Biochemist: This site on ketohydroxyglutarate aldolase from Hyphomicrobiales mixes greasy side chains, positive charges and a loop with exposed backbone. How does a 65-residue minibinder cover the hydrocarbon while satisfying the polar groups?

The target is: MAEIGILVMVDKDRQSDLDQVAKALEARGLRVEQKLPRFRTITGTADSSLIEQLKTVQGVASVRPQQGVQLPPMGDDIPQ

The starting binder is: MSKRQRIYNLAYNLAQLYIDMESEDDKDEYYDGGMEQIDEEYDELGDPEGARLFKRYFRAIIAAA

Here is the predicted structure of the unmutated complex.
């Protein structure tokens, strides 16, 4: 199995306790990189086989692999 | 990976969570809080250009959805 980027969304009612949820995820094998409370998100890396275990952590709303995406080819001429 | 590429990847992945939200109140809270956090994160780094770039990417991604 391969090490992949992981995006964890936290339940709304656990937003103020993101550190607690992150600690539980680390115990299950997530290497936490960022805690983004206002996005209700914890980012990190884990072996891809751990996704189902990470979903079982109390306070986790979803777990998904981070998608790798290419920058737009026109140098981000993105409408404002 | 370049700085712009890292910023775009993060904005894209966080924007997908926004797009998947069902409640307009949740979306509004997510957006407002998220933009504030991005300002704070990049302010701490001394990199306001990064914050502006993230927000431009995030806004464009959710607008295209």
């Amino acid at each position: 199995m391969a090490e992949i980027g992981i995006l964890v969304m936290v339940d709304k009612d656990r937003q103020s306790d993101l550190d607690q949820v992150a600690k539980a995820l680390e115990a299950r094998g997530l290497r936490v990189e960022q805690k983004l409370p206002r996005f209700r998100t914890i980012t990190g890396t884990a072996d891809s086989s751990l996704i189902e275990q990470l979903k079982t952590v109390q306070g986790v709303a979803s777990v998904r692999p981070q998608q790798g995406v290419q920058l737009p080819p026109m140098g981000d001429d993105i409408p404002q | 990976m370049s700085k712009r590429q890292r910023i775009y990847n993060l904005a894209y992945n966080l924007a997908q969570l926004y797009i998947d939200m069902e409640s307009e109140d949740d979306k509004d809270e997510y957006y407002d809080g998220g933009m504030e956090q991005i300002d704070e994160e990049y302010d701490e780094l001394g990199d306001p250009e990064g914050a502006r770039l993230f927000k431009r990417y995030f806004r464009a991604i959710i607008a295209a959805a």

Structural biologist: Its first helix lies along the target's Q66–L71 loop and neighboring strands, its second meets K12, R38 and F39, and its third reaches F39 and L71. All structures and binding effects here are computed estimates, untested by experiment. Each variant is built on and compared with the incumbent, the best design so far.

Biochemist: What do the binder replacements L10F and M21L do?

Structural biologist: The variant is predicted to bind more tightly and becomes the incumbent. In helix 1, L10 only grazes target Q34, whereas F10 rests against Q34 and L36. Loop residue 21 also gains firmer contact with target M9. Either improved fit could be responsible.

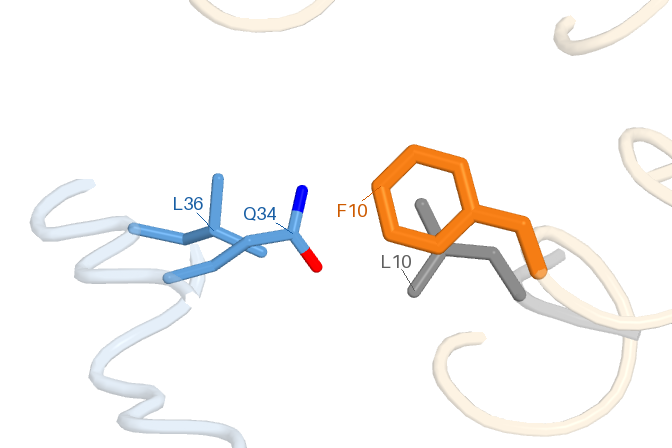
L10F beside target Q34 and L36, with the old side chain gray, the new one orange and target residues blue. Only one of the repeated predictions is pictured each time, with dashes for its possible hydrogen bonds; the discussion ignores those that don't recur across predictions.

Biochemist: How about G34A in helix 2 with R56H in helix 3?

Structural biologist: Predicted binding is weaker. A34 gains contact with target F39 while binder M35 loses it. H56, shorter and mostly neutral, gives up arginine's salt bridge to target D77, a plausible cost.

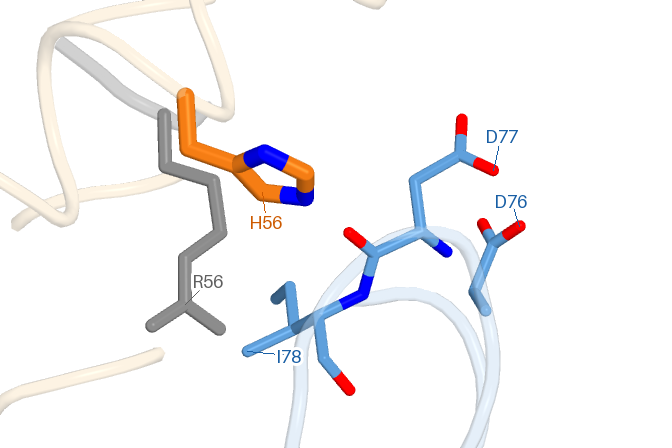
R56H with target D76, D77 and I78.

Biochemist: And Y12S in helix 1?

Structural biologist: It is predicted to bind more weakly. The tyrosine covers target Q67 and V69, while serine makes no lasting contact. Binder Y8, Y57 and A60 also lose contacts, suggesting that the ring helps seat the target's loop.

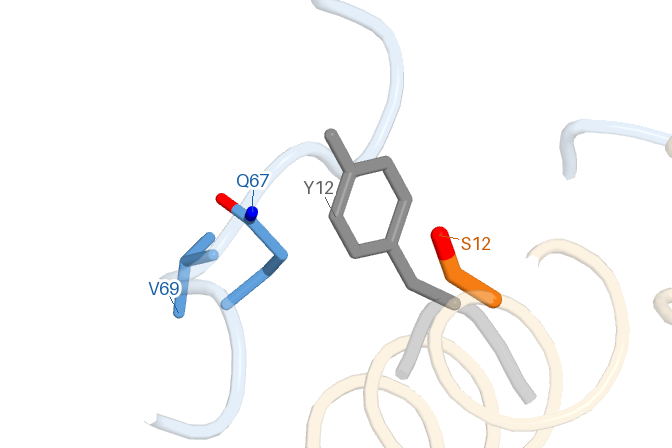
Y12S with target Q67 and V69.

Biochemist: What about F10T with G33D?

Structural biologist: Weaker binding is expected. D33 in helix 2 gains contact with target R38, without a salt bridge. Little T10 loses the ring's contacts with target Q34 and L36, which may outweigh that gain.

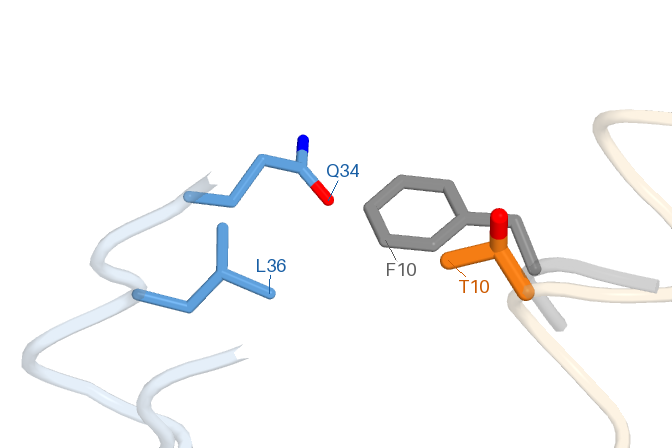
F10T with target Q34 and L36.

Biochemist: What happens with L17Q in helix 1?

Structural biologist: This one is predicted to bind more tightly, making it the incumbent. Leucine touches target M9 and R64. Glutamine keeps both, adds L7 and hydrogen-bonds to T41. Its amide apparently suits a hydroxyl amid greasy neighbors, although binder Y30 loses a hydrogen bond to the target's F39 backbone.

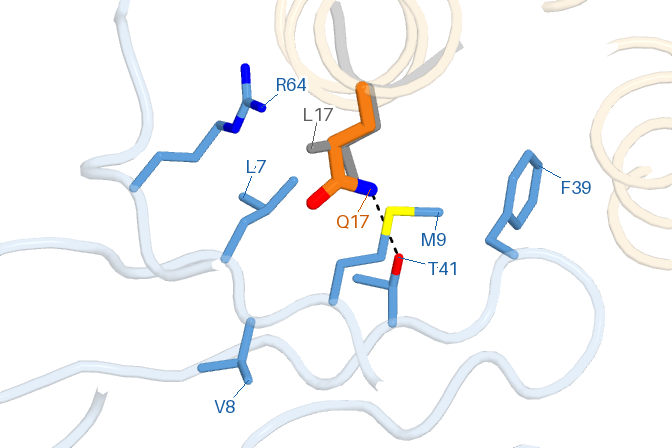
L17Q among target L7, M9, T41 and R64.

Biochemist: And N9R with E41D?

Structural biologist: Tighter binding is predicted, so both carry forward. R9 in helix 1 lies against target G68 and V69 but loses asparagine's hydrogen bond to the V69 backbone. Shorter D41 in helix 2 largely withdraws from target L36. These contacts don't readily explain the gain.

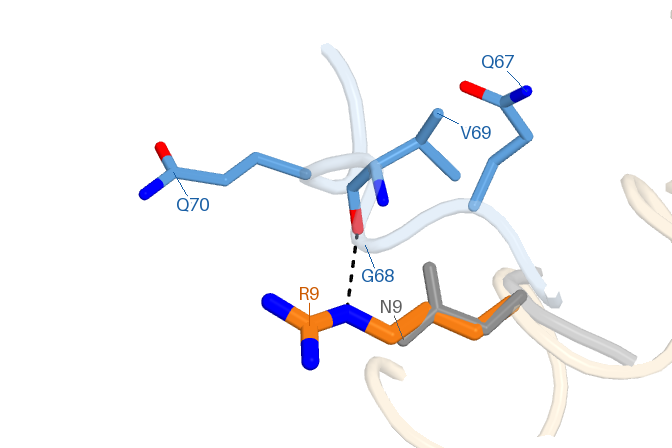
N9R alongside target G68 and V69.

Biochemist: Suppose we make Q17L and D41E.

Structural biologist: The pair is predicted to bind more weakly. E41 regains target L36, and L17 still touches target L7, M9 and R64, but cannot hydrogen-bond to T41. That loss is a candidate cause, though two things change.

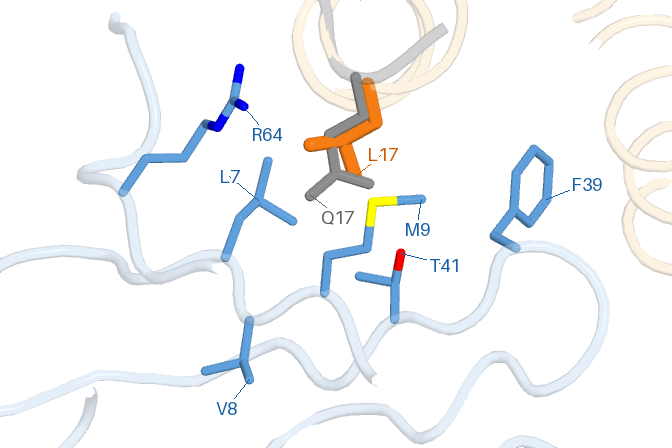
Q17L among target L7, M9, T41 and R64.

Biochemist: What about Q17I?

Structural biologist: Predicted binding is far weaker. Isoleucine retains target M9 and R64 but loses L7 and the T41 hydrogen bond. Branching close to the backbone may make it an awkward fit, beyond its missing amide.

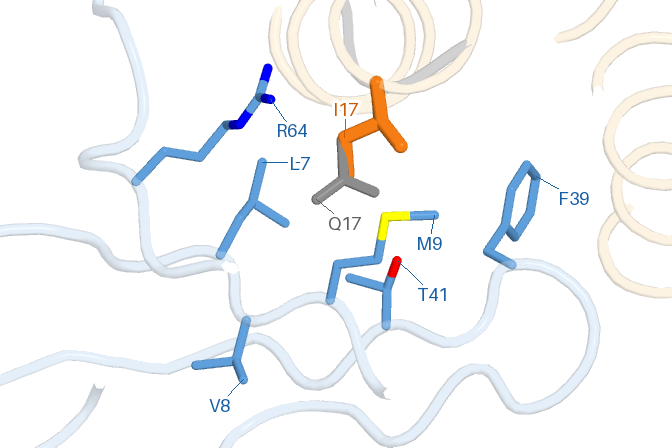
Q17I with target L7, M9, T41 and R64.

Biochemist: And N13L, one helical turn away?

Structural biologist: It is predicted to bind much more weakly. Leucine keeps target L7 and Q66 and adds V69, but forfeits asparagine's hydrogen bond to the Q67 backbone. Binder Q5 also loses its backbone bonds to target V69 and L71, so N13 probably helps align the loop.

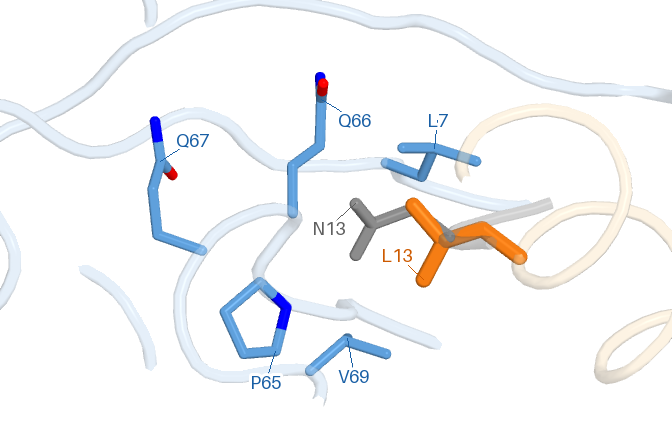
N13L with target L7, Q66, Q67 and V69.

Biochemist: How do E40P and F58L fare?

Structural biologist: Much weaker binding is expected. L58 in helix 3 touches target F39 more than phenylalanine does, but P40 loses the salt bridge to target R38. Proline may also distort helix 2, and binder F10, L14 and Q37 each lose a contact.

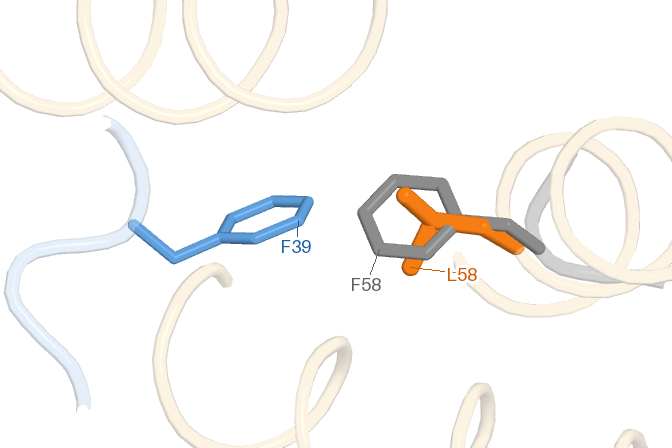
F58L near target F39.

Biochemist: What about D41V with A60Y?

Structural biologist: Predicted binding is about the same, so the incumbent stays. V41, like aspartate, just brushes target L36. In helix 3, Y60 reaches target I78 and P79, where alanine only skims P79. Contacts lost by binder L14, Q17 and Q37 may offset this.

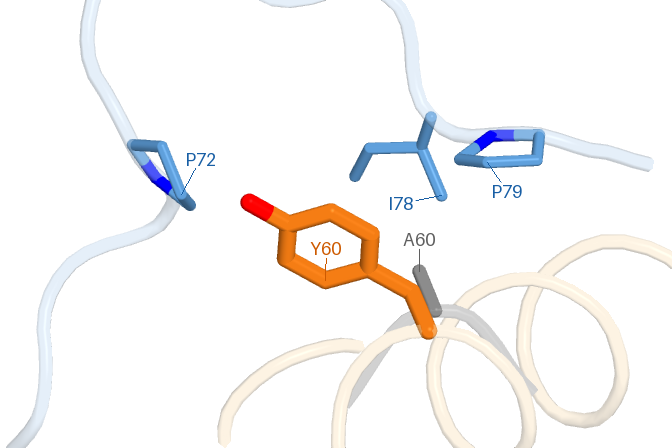
A60Y with target P72, I78 and P79.

Biochemist: And R4H with L14F, both in helix 1?

Structural biologist: The variant is predicted to bind far more weakly. H4 mostly loses arginine's contact with target L71. F14 keeps leucine's contacts with target L36, F39 and T41 and adds L7, but binder F10 loses Q34 and L36. The extra bulk may crowd that neighbor.

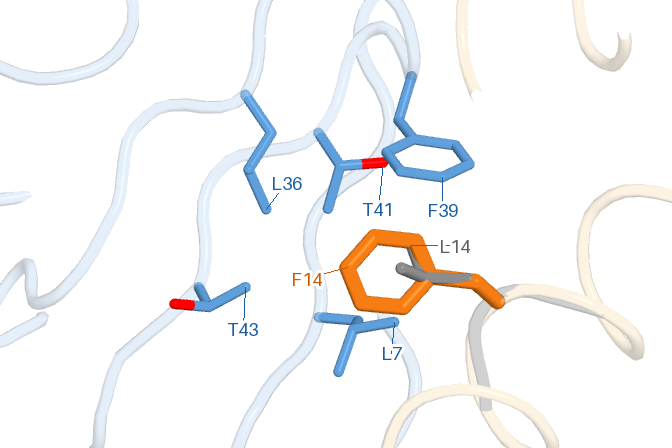
L14F among target L7, L36, F39 and T41.

Biochemist: What does Q17L do alone?

Structural biologist: It is predicted to bind more weakly. Leucine touches target L7, M9, T41 and R64, and binder Y30 regains its backbone bond to target F39. Yet the T41 hydrogen bond is gone, supporting the inference that glutamine's amide matters.

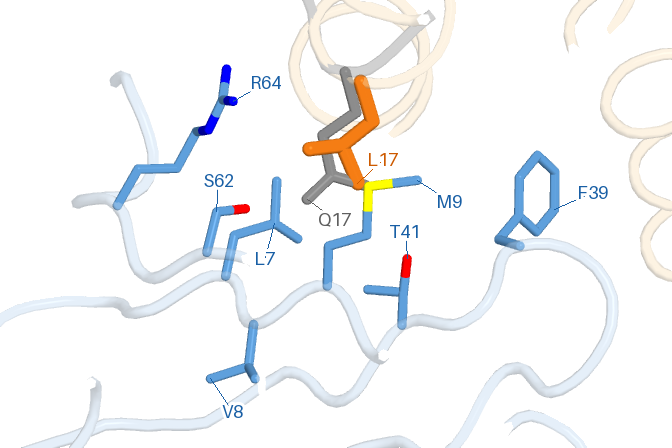
Q17L with target L7, M9, T41 and R64.

Biochemist: How about D20R with Q37M?

Structural biologist: The prediction is weaker binding. In helix 1, R20 replaces a salt bridge to target R64 with neighboring like charges. In helix 2, M37 keeps target L36, R38 and F39 but loses glutamine's hydrogen bond to the R38 backbone. Either could hurt.

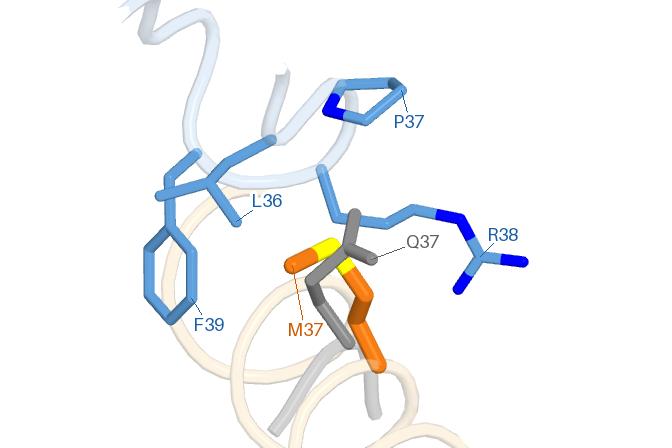
Q37M with target L36, R38 and F39.

Biochemist: And Q16E with G33E?

Structural biologist: Binding is predicted to be essentially unchanged, and neither is kept. Position 16 in helix 1 stays marginal, near target R64. Unlike glycine, E33 forms a salt bridge with target R38, but binder E36 loses its own, apparently an even exchange.

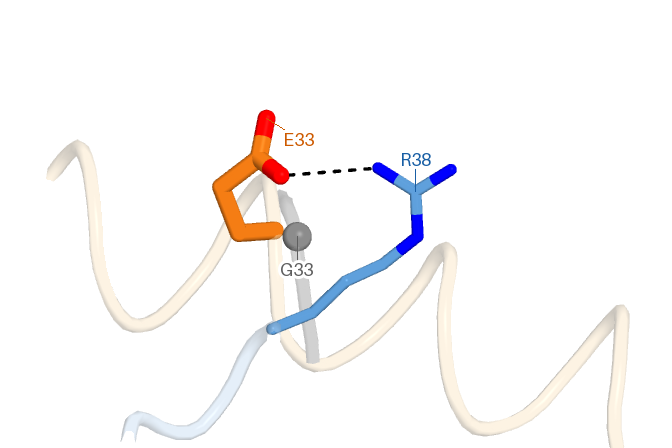
G33E beside target R38.

Biochemist: What follows from Q5I with Y57S?

Structural biologist: They are predicted to weaken binding. Isoleucine in helix 1 cannot make glutamine's hydrogen bonds to the target's V69 and L71 backbone. Serine in helix 3 loses tyrosine's contacts with target L71 and I78. Their separate costs are unresolved.

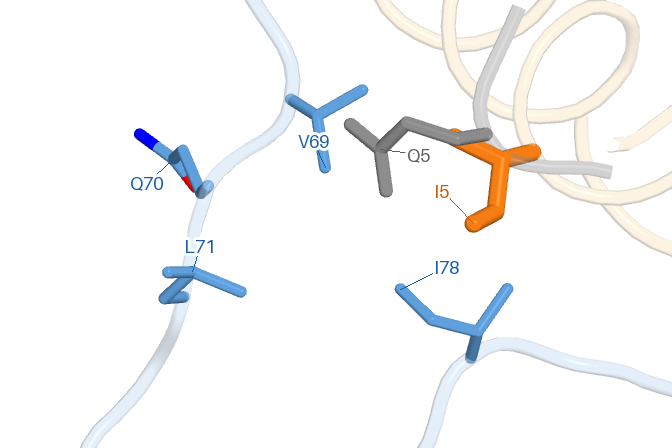
Q5I with target V69, Q70 and L71.

Biochemist: And Y30L with Y57D?

Structural biologist: This variant is predicted to bind more weakly. L30 in helix 2 keeps target F39 but loses M9, and D57 loses target L71 and I78. Less hydrophobic coverage may explain it, despite a new hydrogen bond from binder Q17 to target R64.

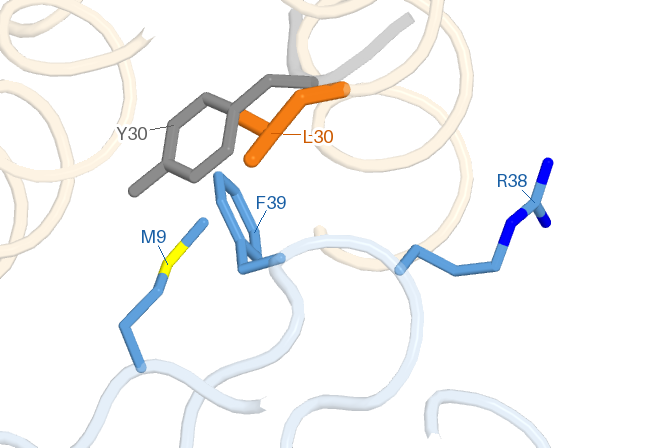
Y30L with target M9, R38 and F39.

Biochemist: Which design comes out best?

Structural biologist: The one carrying N9R, L10F, L17Q, M21L and E41D. It is predicted to bind far more tightly than the start, with a confidently modeled interface.

Its sequence is: MSKRQRIYRFAYNLAQQYIDLESEDDKDEYYDGGMEQIDEDYDELGDPEGARLFKRYFRAIIAAA

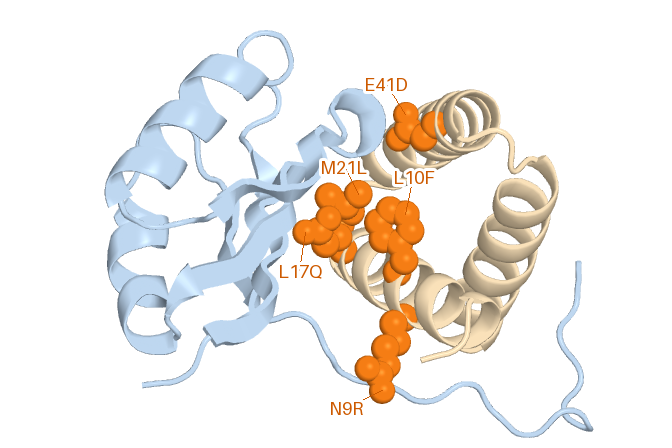
The final complex, with the target pale blue, the binder pale orange and side chains differing from the start as orange spheres.

Biochemist: So what does this target want from a binder?

Structural biologist: The predictions favor well-placed amides amid hydrophobic contacts. Single replacements support binder Q17 for target T41, N13 for the Q67 backbone, and Y12's ring over Q67 and V69.

Paired replacements suggest, less firmly, backbone-bonding glutamines at binder positions 5 and 37, aromatics at 10, 30 and 57, and leucine at 14. In the model, binder Y8 covers the target's loop, while L14, Y30, I38 and F54 surround target F39. Binder acids meet the positive charges: D20 with R64, D26 and E29 with K12, and E36 and E40 with R38.

The predictions argue against trading hydrogen-bonding amides for hydrocarbon or shrinking the contacting rings. They also caution against extra bulk at 14, positive charge at 20 and proline at 40, and show no clear benefit from another acid competing for target R38.